Engineer: The binder covers a mostly helical surface, along with an adjoining loop, on a metazoan LYR motif-containing protein 4B-like. It is a nanobody, and both chains are numbered sequentially, so antibody numbering does not apply.

Target: MAASEAKVFLSLYRQLLRESGKFSSYNFRNYFVRRVRDDFRSELASGKPVVREEFLVSARDMLALVQRQAAVGNMYAAPKMVLEKAGQATPK

Starting design: EVQLVESGGGLVQAGGSLGLSCSASGLALKVAEVGWYRQAPGKQREFVARIDVDGNTDYADTVKGRFTISRDNAKNTVYLQMNSLKPEDTAVYYCSSRFEDIAEYWGQGTLVTVSS

Analyst: All structures and binding outcomes here are computed from modeled complexes, not measured.

Engineer: The first step takes the binder's CDR3 Asp101 to Glu and Ile102 to Asp. Asp101 hydrogen-bonds to target Tyr13 and forms a salt bridge with Arg37, while Ile102 lies against Tyr13, Arg37, Phe40, Arg41 and Leu44. Is this likely to strengthen binding?

Analyst: No, it is predicted to weaken it greatly, with no reliable placement of the binder. Putting a charge in a largely hydrophobic site is a plausible cause, though the longer Glu may also contribute.

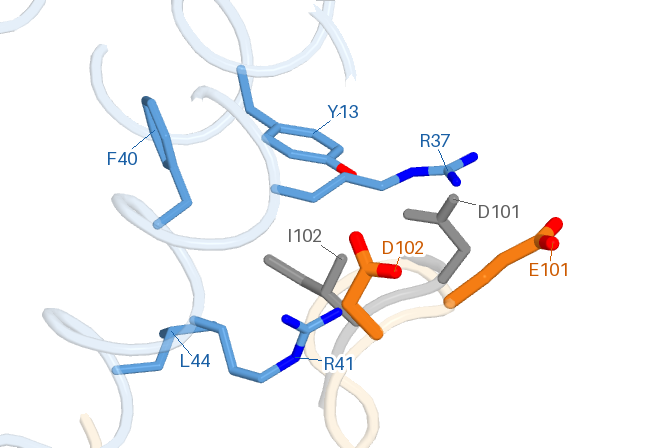
Asp101 to Glu and Ile102 to Asp, overlaid on the earlier pose near Tyr13, Arg37 and Arg41, with old side chains gray, new ones orange and target residues blue. In every panel, a dashed line is a polar contact in that particular model; the description keeps to bonds found in a majority of the models.

Engineer: Next are Phe99 to Ile and Ile102 to Tyr. Phe99, also in CDR3, touches target Phe9, Leu10, Tyr13 and Leu44. Is that bad news for predicted binding?

Analyst: Yes, very bad in the prediction, which finds no convincing complex. Ile may underfill one site, or Tyr may crowd the other.

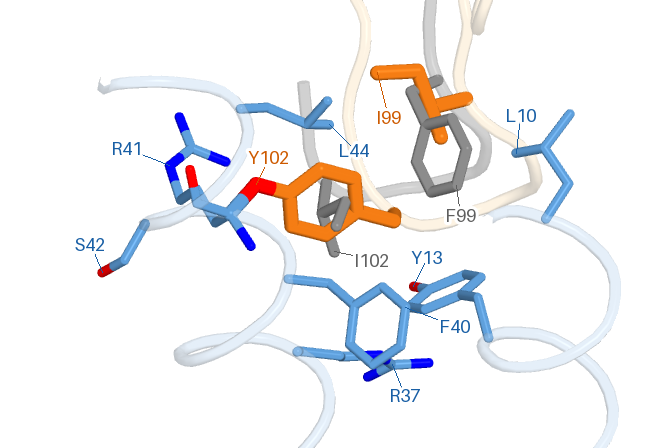
Phe99 to Ile and Ile102 to Tyr, near target Leu10, Tyr13 and Phe40.

Engineer: Val31 in CDR1 rests on target Ala6 and Phe9. Should I expect Val31 to Phe to boost binding?

Analyst: No, expect a decline. The ring adds contacts with Leu44 and Val51, but binder Phe99 loses Phe9, Leu10 and Tyr13. The extra bulk seems to displace a more valuable neighbor.

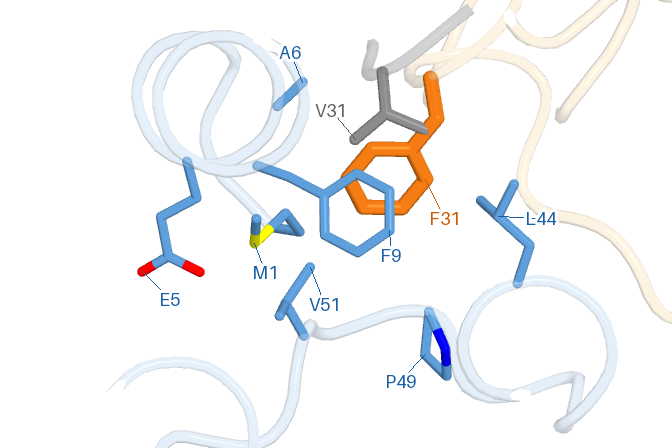
Val31 to Phe, near target Ala6, Phe9, Leu44 and Val51.

Engineer: Relative to the running best, would Val31 to Ile, with Lys30 to Arg, be expected to raise or lower binding? Lys30 touches target Ala6.

Analyst: Neither, most likely. Arg30 meets Val50 and hydrogen-bonds to the Pro49 backbone, while Ile31 trades Phe9 for Leu44 and Val51. The gains and losses may cancel. The starting design remains the running best.

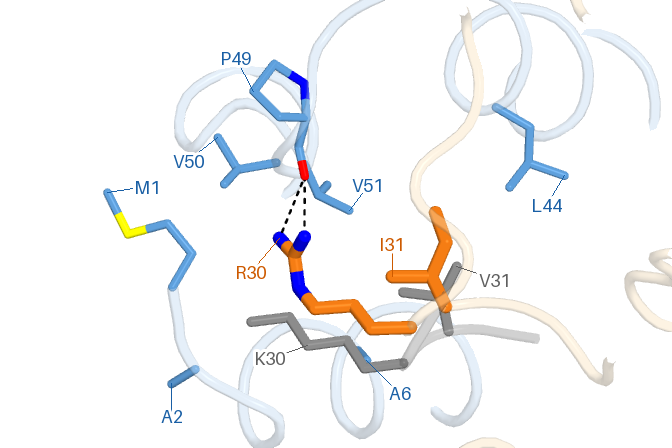
Lys30 to Arg and Val31 to Ile, near target Ala6, Pro49 and Val51.

Engineer: Ala28 in CDR1 touches target Pro49, and Asp54 in CDR2 has a salt bridge with Lys7. Do Ala28 to Met and Asp54 to Glu weaken or strengthen predicted binding?

Analyst: They strengthen it in the model, and both carry forward. Met28 reaches Glu43, Lys48, Val50 and Val51, and its backbone hydrogen-bonds to that of Leu44. Glu54 still touches Lys7 but lacks the salt bridge. A flexible hydrophobic chain settling along the loop is a plausible explanation, although neither replacement is isolated.

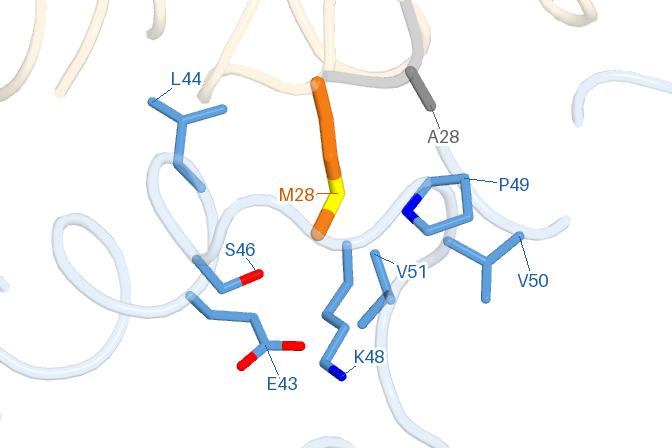
Ala28 to Met, near target Glu43, Leu44, Val50 and Val51.

Engineer: Gly26 in CDR1 only grazes the target from Leu44 to Gly47. Is Gly26 to Val likely to strengthen binding?

Analyst: Yes, likely, and it joins the running best. Val26 sits against Gly47, and binder Leu27 gains Phe9, Val50 and Val51. Met28 gives up those two valines, and Lys30 loses a salt bridge with Glu5. Valine restricts the backbone more than glycine does, so it may hold CDR1 in a better-fitting shape.

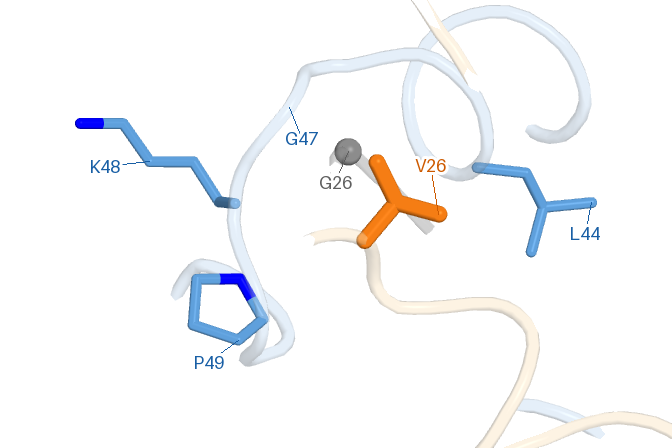
Gly26 to Val, with the old binder overlaid on the new pose, near target Leu44 and Gly47.

Engineer: Lys30 now lies against target Pro49 and hydrogen-bonds to its backbone. Is Lys30 to Arg alone bad news?

Analyst: Neither good nor bad, by prediction, so Lys stays. Arg keeps the hydrogen bond and leans on Val50 instead. Either long, positive side chain can apparently do the job.

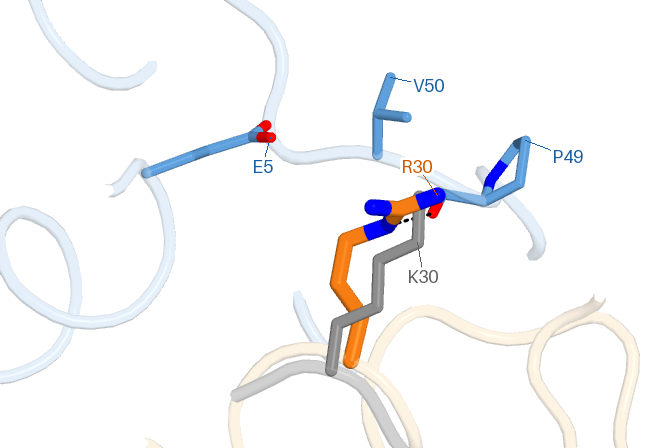
Lys30 to Arg, near target Glu5, Pro49 and Val50.

Engineer: Should I expect a boost from Phe99 to Met with Asp101 to Asn? Phe99 still occupies its hydrophobic patch, and Asp101 holds target Tyr13 and Arg37.

Analyst: No, expect a steep decline, with no dependable binding pose. Met lacks the flat ring and Asn lacks the charge for a salt bridge, so either loss could be responsible.

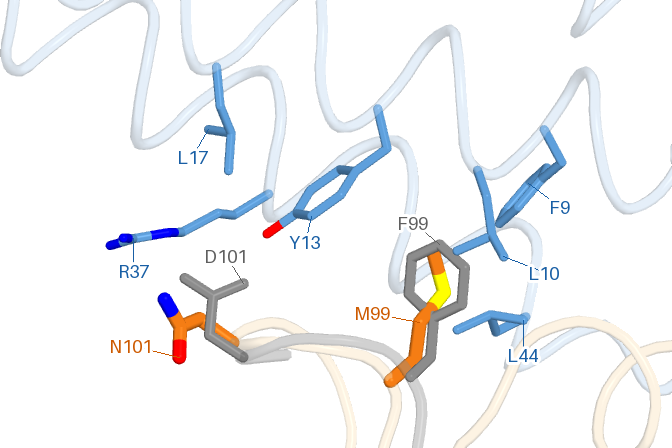
Phe99 to Met and Asp101 to Asn, near target Phe9, Tyr13 and Arg37.

Engineer: Another step takes Phe99 to Trp on that same patch, and Glu54, which touches target Lys7, back to Asp. Would that be expected to raise or lower binding?

Analyst: Raise it, most likely, and both enter the running best. Trp99 keeps Phe9, Leu10, Tyr13 and Leu44, and Asp54 regains the salt bridge. Binder Leu27 gains backbone hydrogen bonds with Leu44 and Ser46, though it and Val31 lose Phe9. The broader ring may cover the patch more fully, but its share of the gain is uncertain.

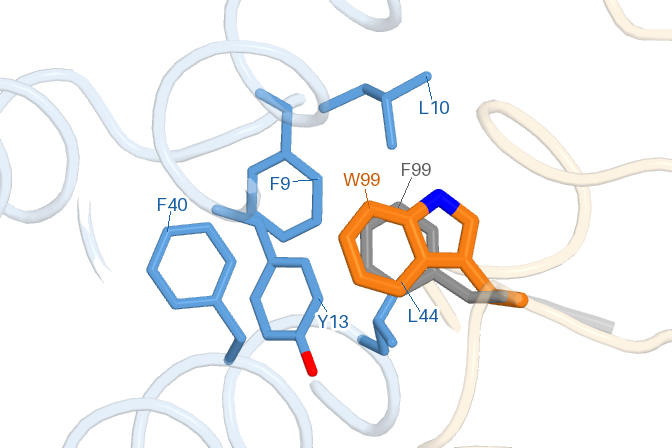
Phe99 to Trp, near target Phe9, Leu10, Tyr13 and Leu44.

Engineer: Does Lys30 to Arg with Asn56 to Ser weaken or strengthen modeled binding? Lys30 still holds target Pro49, and Asn56 in CDR2 has no lasting contact.

Analyst: Neither; predicted binding is steady. Arg30 adds a salt bridge with Glu5, Asp54 loses its own with Lys7, and Ser56 stays clear of the target. One ion pair may simply offset the other.

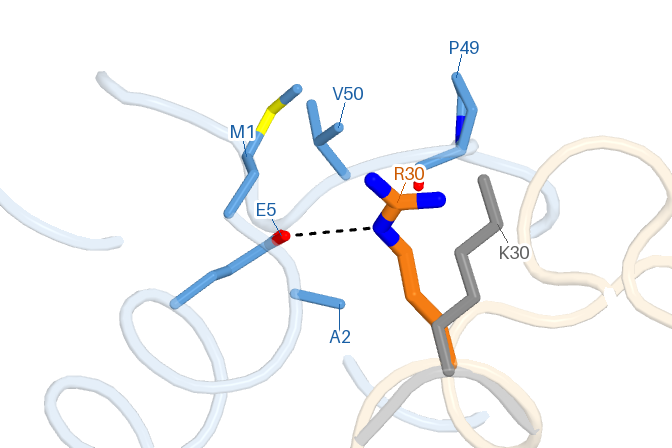
Lys30 to Arg, near target Ala2, Glu5 and Pro49.

Engineer: With Trp99 in place, is Lys30 to Arg by itself, at that Pro49 contact, likely to strengthen binding?

Analyst: No, it is probably neutral. Arg reproduces both the packing and the hydrogen bond at Pro49, leaving little reason for a difference.

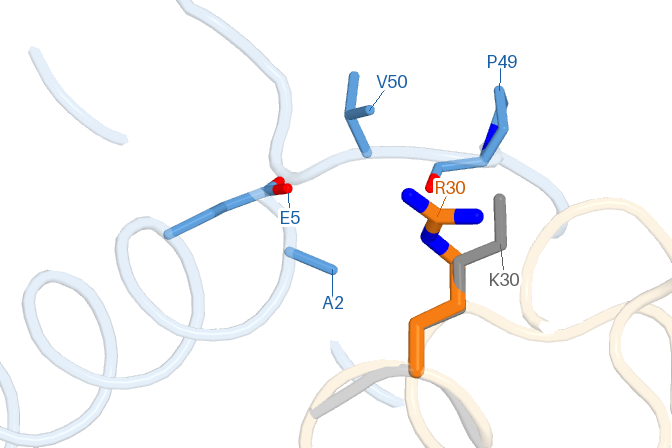
Lys30 to Arg, near target Glu5, Pro49 and Val50.

Engineer: Is it bad news to combine Lys30 to Arg with Asp54 to Glu, changing the partners of target Pro49 and Lys7?

Analyst: Neither good nor bad in the model. Arg30 keeps its hydrogen bond, touches Ala2 and Val50, and pairs with Glu5. Glu54 keeps the salt bridge, and Val31 regains Phe9. The added contacts bring no evident advantage, so the running best retains Lys30 and Asp54. This result also hints that Met28 and Trp99 matter more than position 54 in the earlier paired gains.

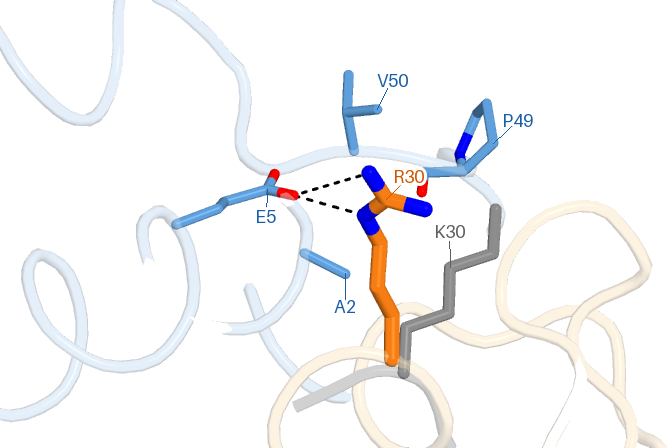
Lys30 to Arg, near target Ala2, Glu5, Pro49 and Val50.

Engineer: Ile102 nestles among target Tyr13, Arg37, Phe40, Arg41 and Leu44, with a backbone hydrogen bond to Arg41. Should I expect Ile102 to Phe to boost binding?

Analyst: No, expect a severe decline, with no trustworthy complex. Phe is hydrophobic too, so this single replacement suggests that shape matters here. That fits the earlier variants carrying Tyr or Asp.

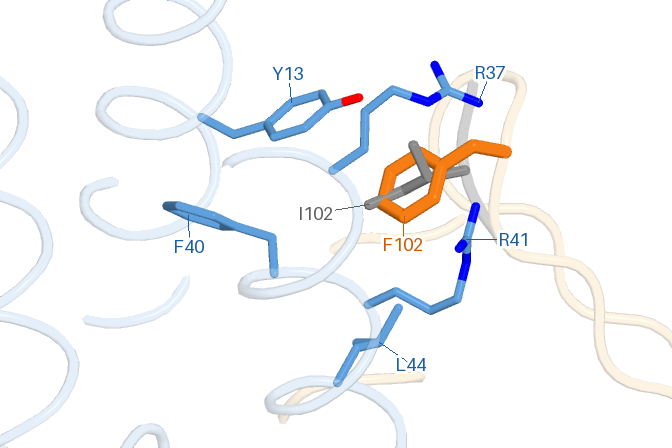
Ile102 to Phe, near target Tyr13, Arg37, Phe40, Arg41 and Leu44.

Engineer: Leu27 touches target Glu43, Leu44, Val50 and Val51, besides making its backbone hydrogen bonds. Would Leu27 to Tyr, with Asp101 to Pro at the Arg37 salt bridge, be expected to raise or lower binding?

Analyst: Most likely lower it sharply, as the model cannot place the binder reliably. Tyr may be too bulky, while Pro removes the charge and constrains the CDR3 backbone. Their effects cannot be separated.

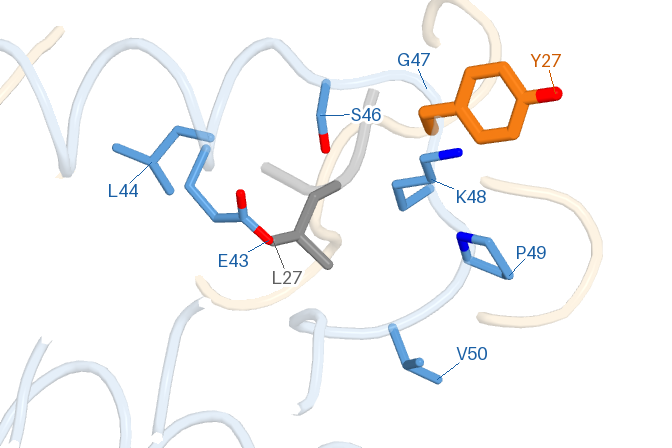
Leu27 to Tyr, overlaid on the earlier pose, near target Glu43, Leu44 and Val50.

Engineer: What about Leu27 to Val at that site, plus Tyr105 to Trp? Tyr105 in CDR3 just brushes target Arg41 and Ala45. Does computed binding weaken or strengthen?

Analyst: It weakens, by prediction. Val27 hardly reaches Leu44, and the backbone hydrogen bonds are gone. Trp105 meets Leu44 while binder Ile102 loses it, and Lys30 loses its hydrogen bond to Pro49. Val may be too short, or Trp may intrude on Ile102.

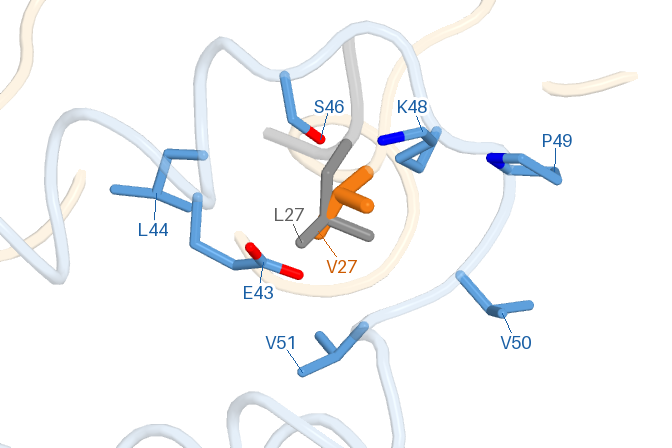
Leu27 to Val, near target Leu44, Ser46, Val50 and Val51.

Engineer: Is Leu27 to Arg with Asp101 to Met likely to strengthen binding? The old residues hold the target's loop and its Tyr13 and Arg37, respectively.

Analyst: No, it probably weakens it drastically, and no credible pose emerges. Arg brings charge to a mostly hydrophobic site, and Met cannot form the salt bridge. Either could account for it.

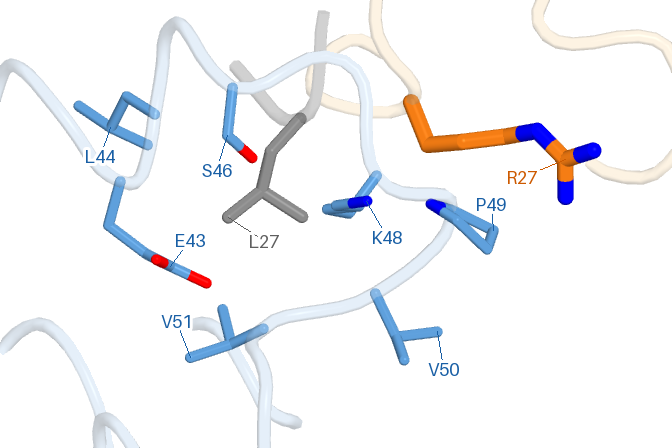
Leu27 to Arg, near target Glu43, Leu44, Val50 and Val51.

Engineer: Glu100 in CDR3 lies against target Leu10 and Tyr13 and forms a salt bridge with Arg14. Is Glu100 to Ile bad news?

Analyst: Yes, very bad for predicted binding, with no well-defined complex. Ile offers hydrophobic surface but cannot pair with Arg14, which suggests the charge is important, though branching could also hurt the fit.

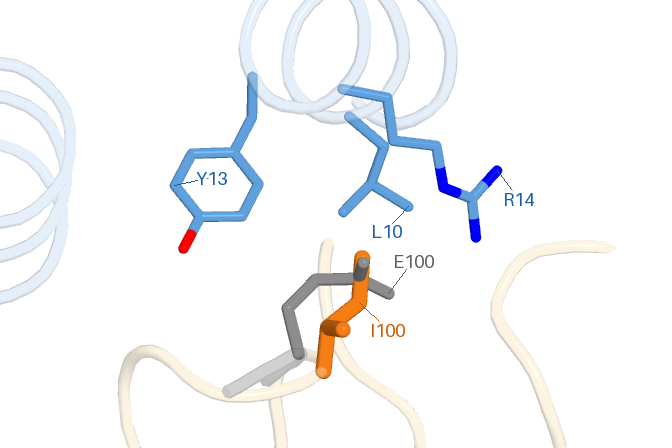
Glu100 to Ile, near target Leu10, Tyr13 and Arg14.

Engineer: Which design comes out best overall?

Analyst: The one carrying Gly26 to Val, Ala28 to Met and Phe99 to Trp, with Asp54 restored. Its predicted binding is far better than the starting design's, though the modeled interface is only moderately certain.

Final design: EVQLVESGGGLVQAGGSLGLSCSASVLMLKVAEVGWYRQAPGKQREFVARIDVDGNTDYADTVKGRFTISRDNAKNTVYLQMNSLKPEDTAVYYCSSRWEDIAEYWGQGTLVTVSS

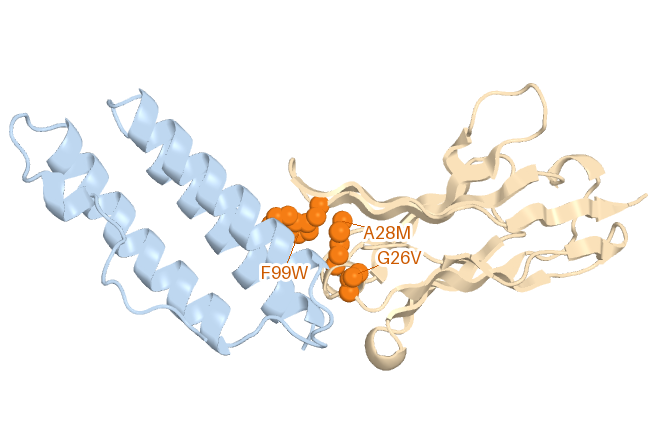
The whole final complex, with the target pale blue, the binder pale orange and side chains that differ from the start as orange spheres.

Engineer: So what does this target want from a binder?

Analyst: The predictions favor a CDR3 that combines hydrophobic fit with negative charge. That means an aromatic at 99, Trp in the best design, over target Phe9, Leu10, Tyr13 and Leu44, and a compact Ile102 beside Phe40. Glu100 pairs with Arg14 and Asp101 with Arg37, although Asp101 is never replaced alone.

In CDR1, they favor hydrophobic Val26, Leu27 and Met28 along the target's helix end and loop, with backbone hydrogen bonds to Leu44 and Ser46. There is more freedom at 30, which accepts Lys or Arg, and at 54, where either acid can face Lys7. They argue against aromatic bulk at 31 or 102, removing the CDR3 acids, and adding contacts at the expense of those that 27, 99 and 102 already make.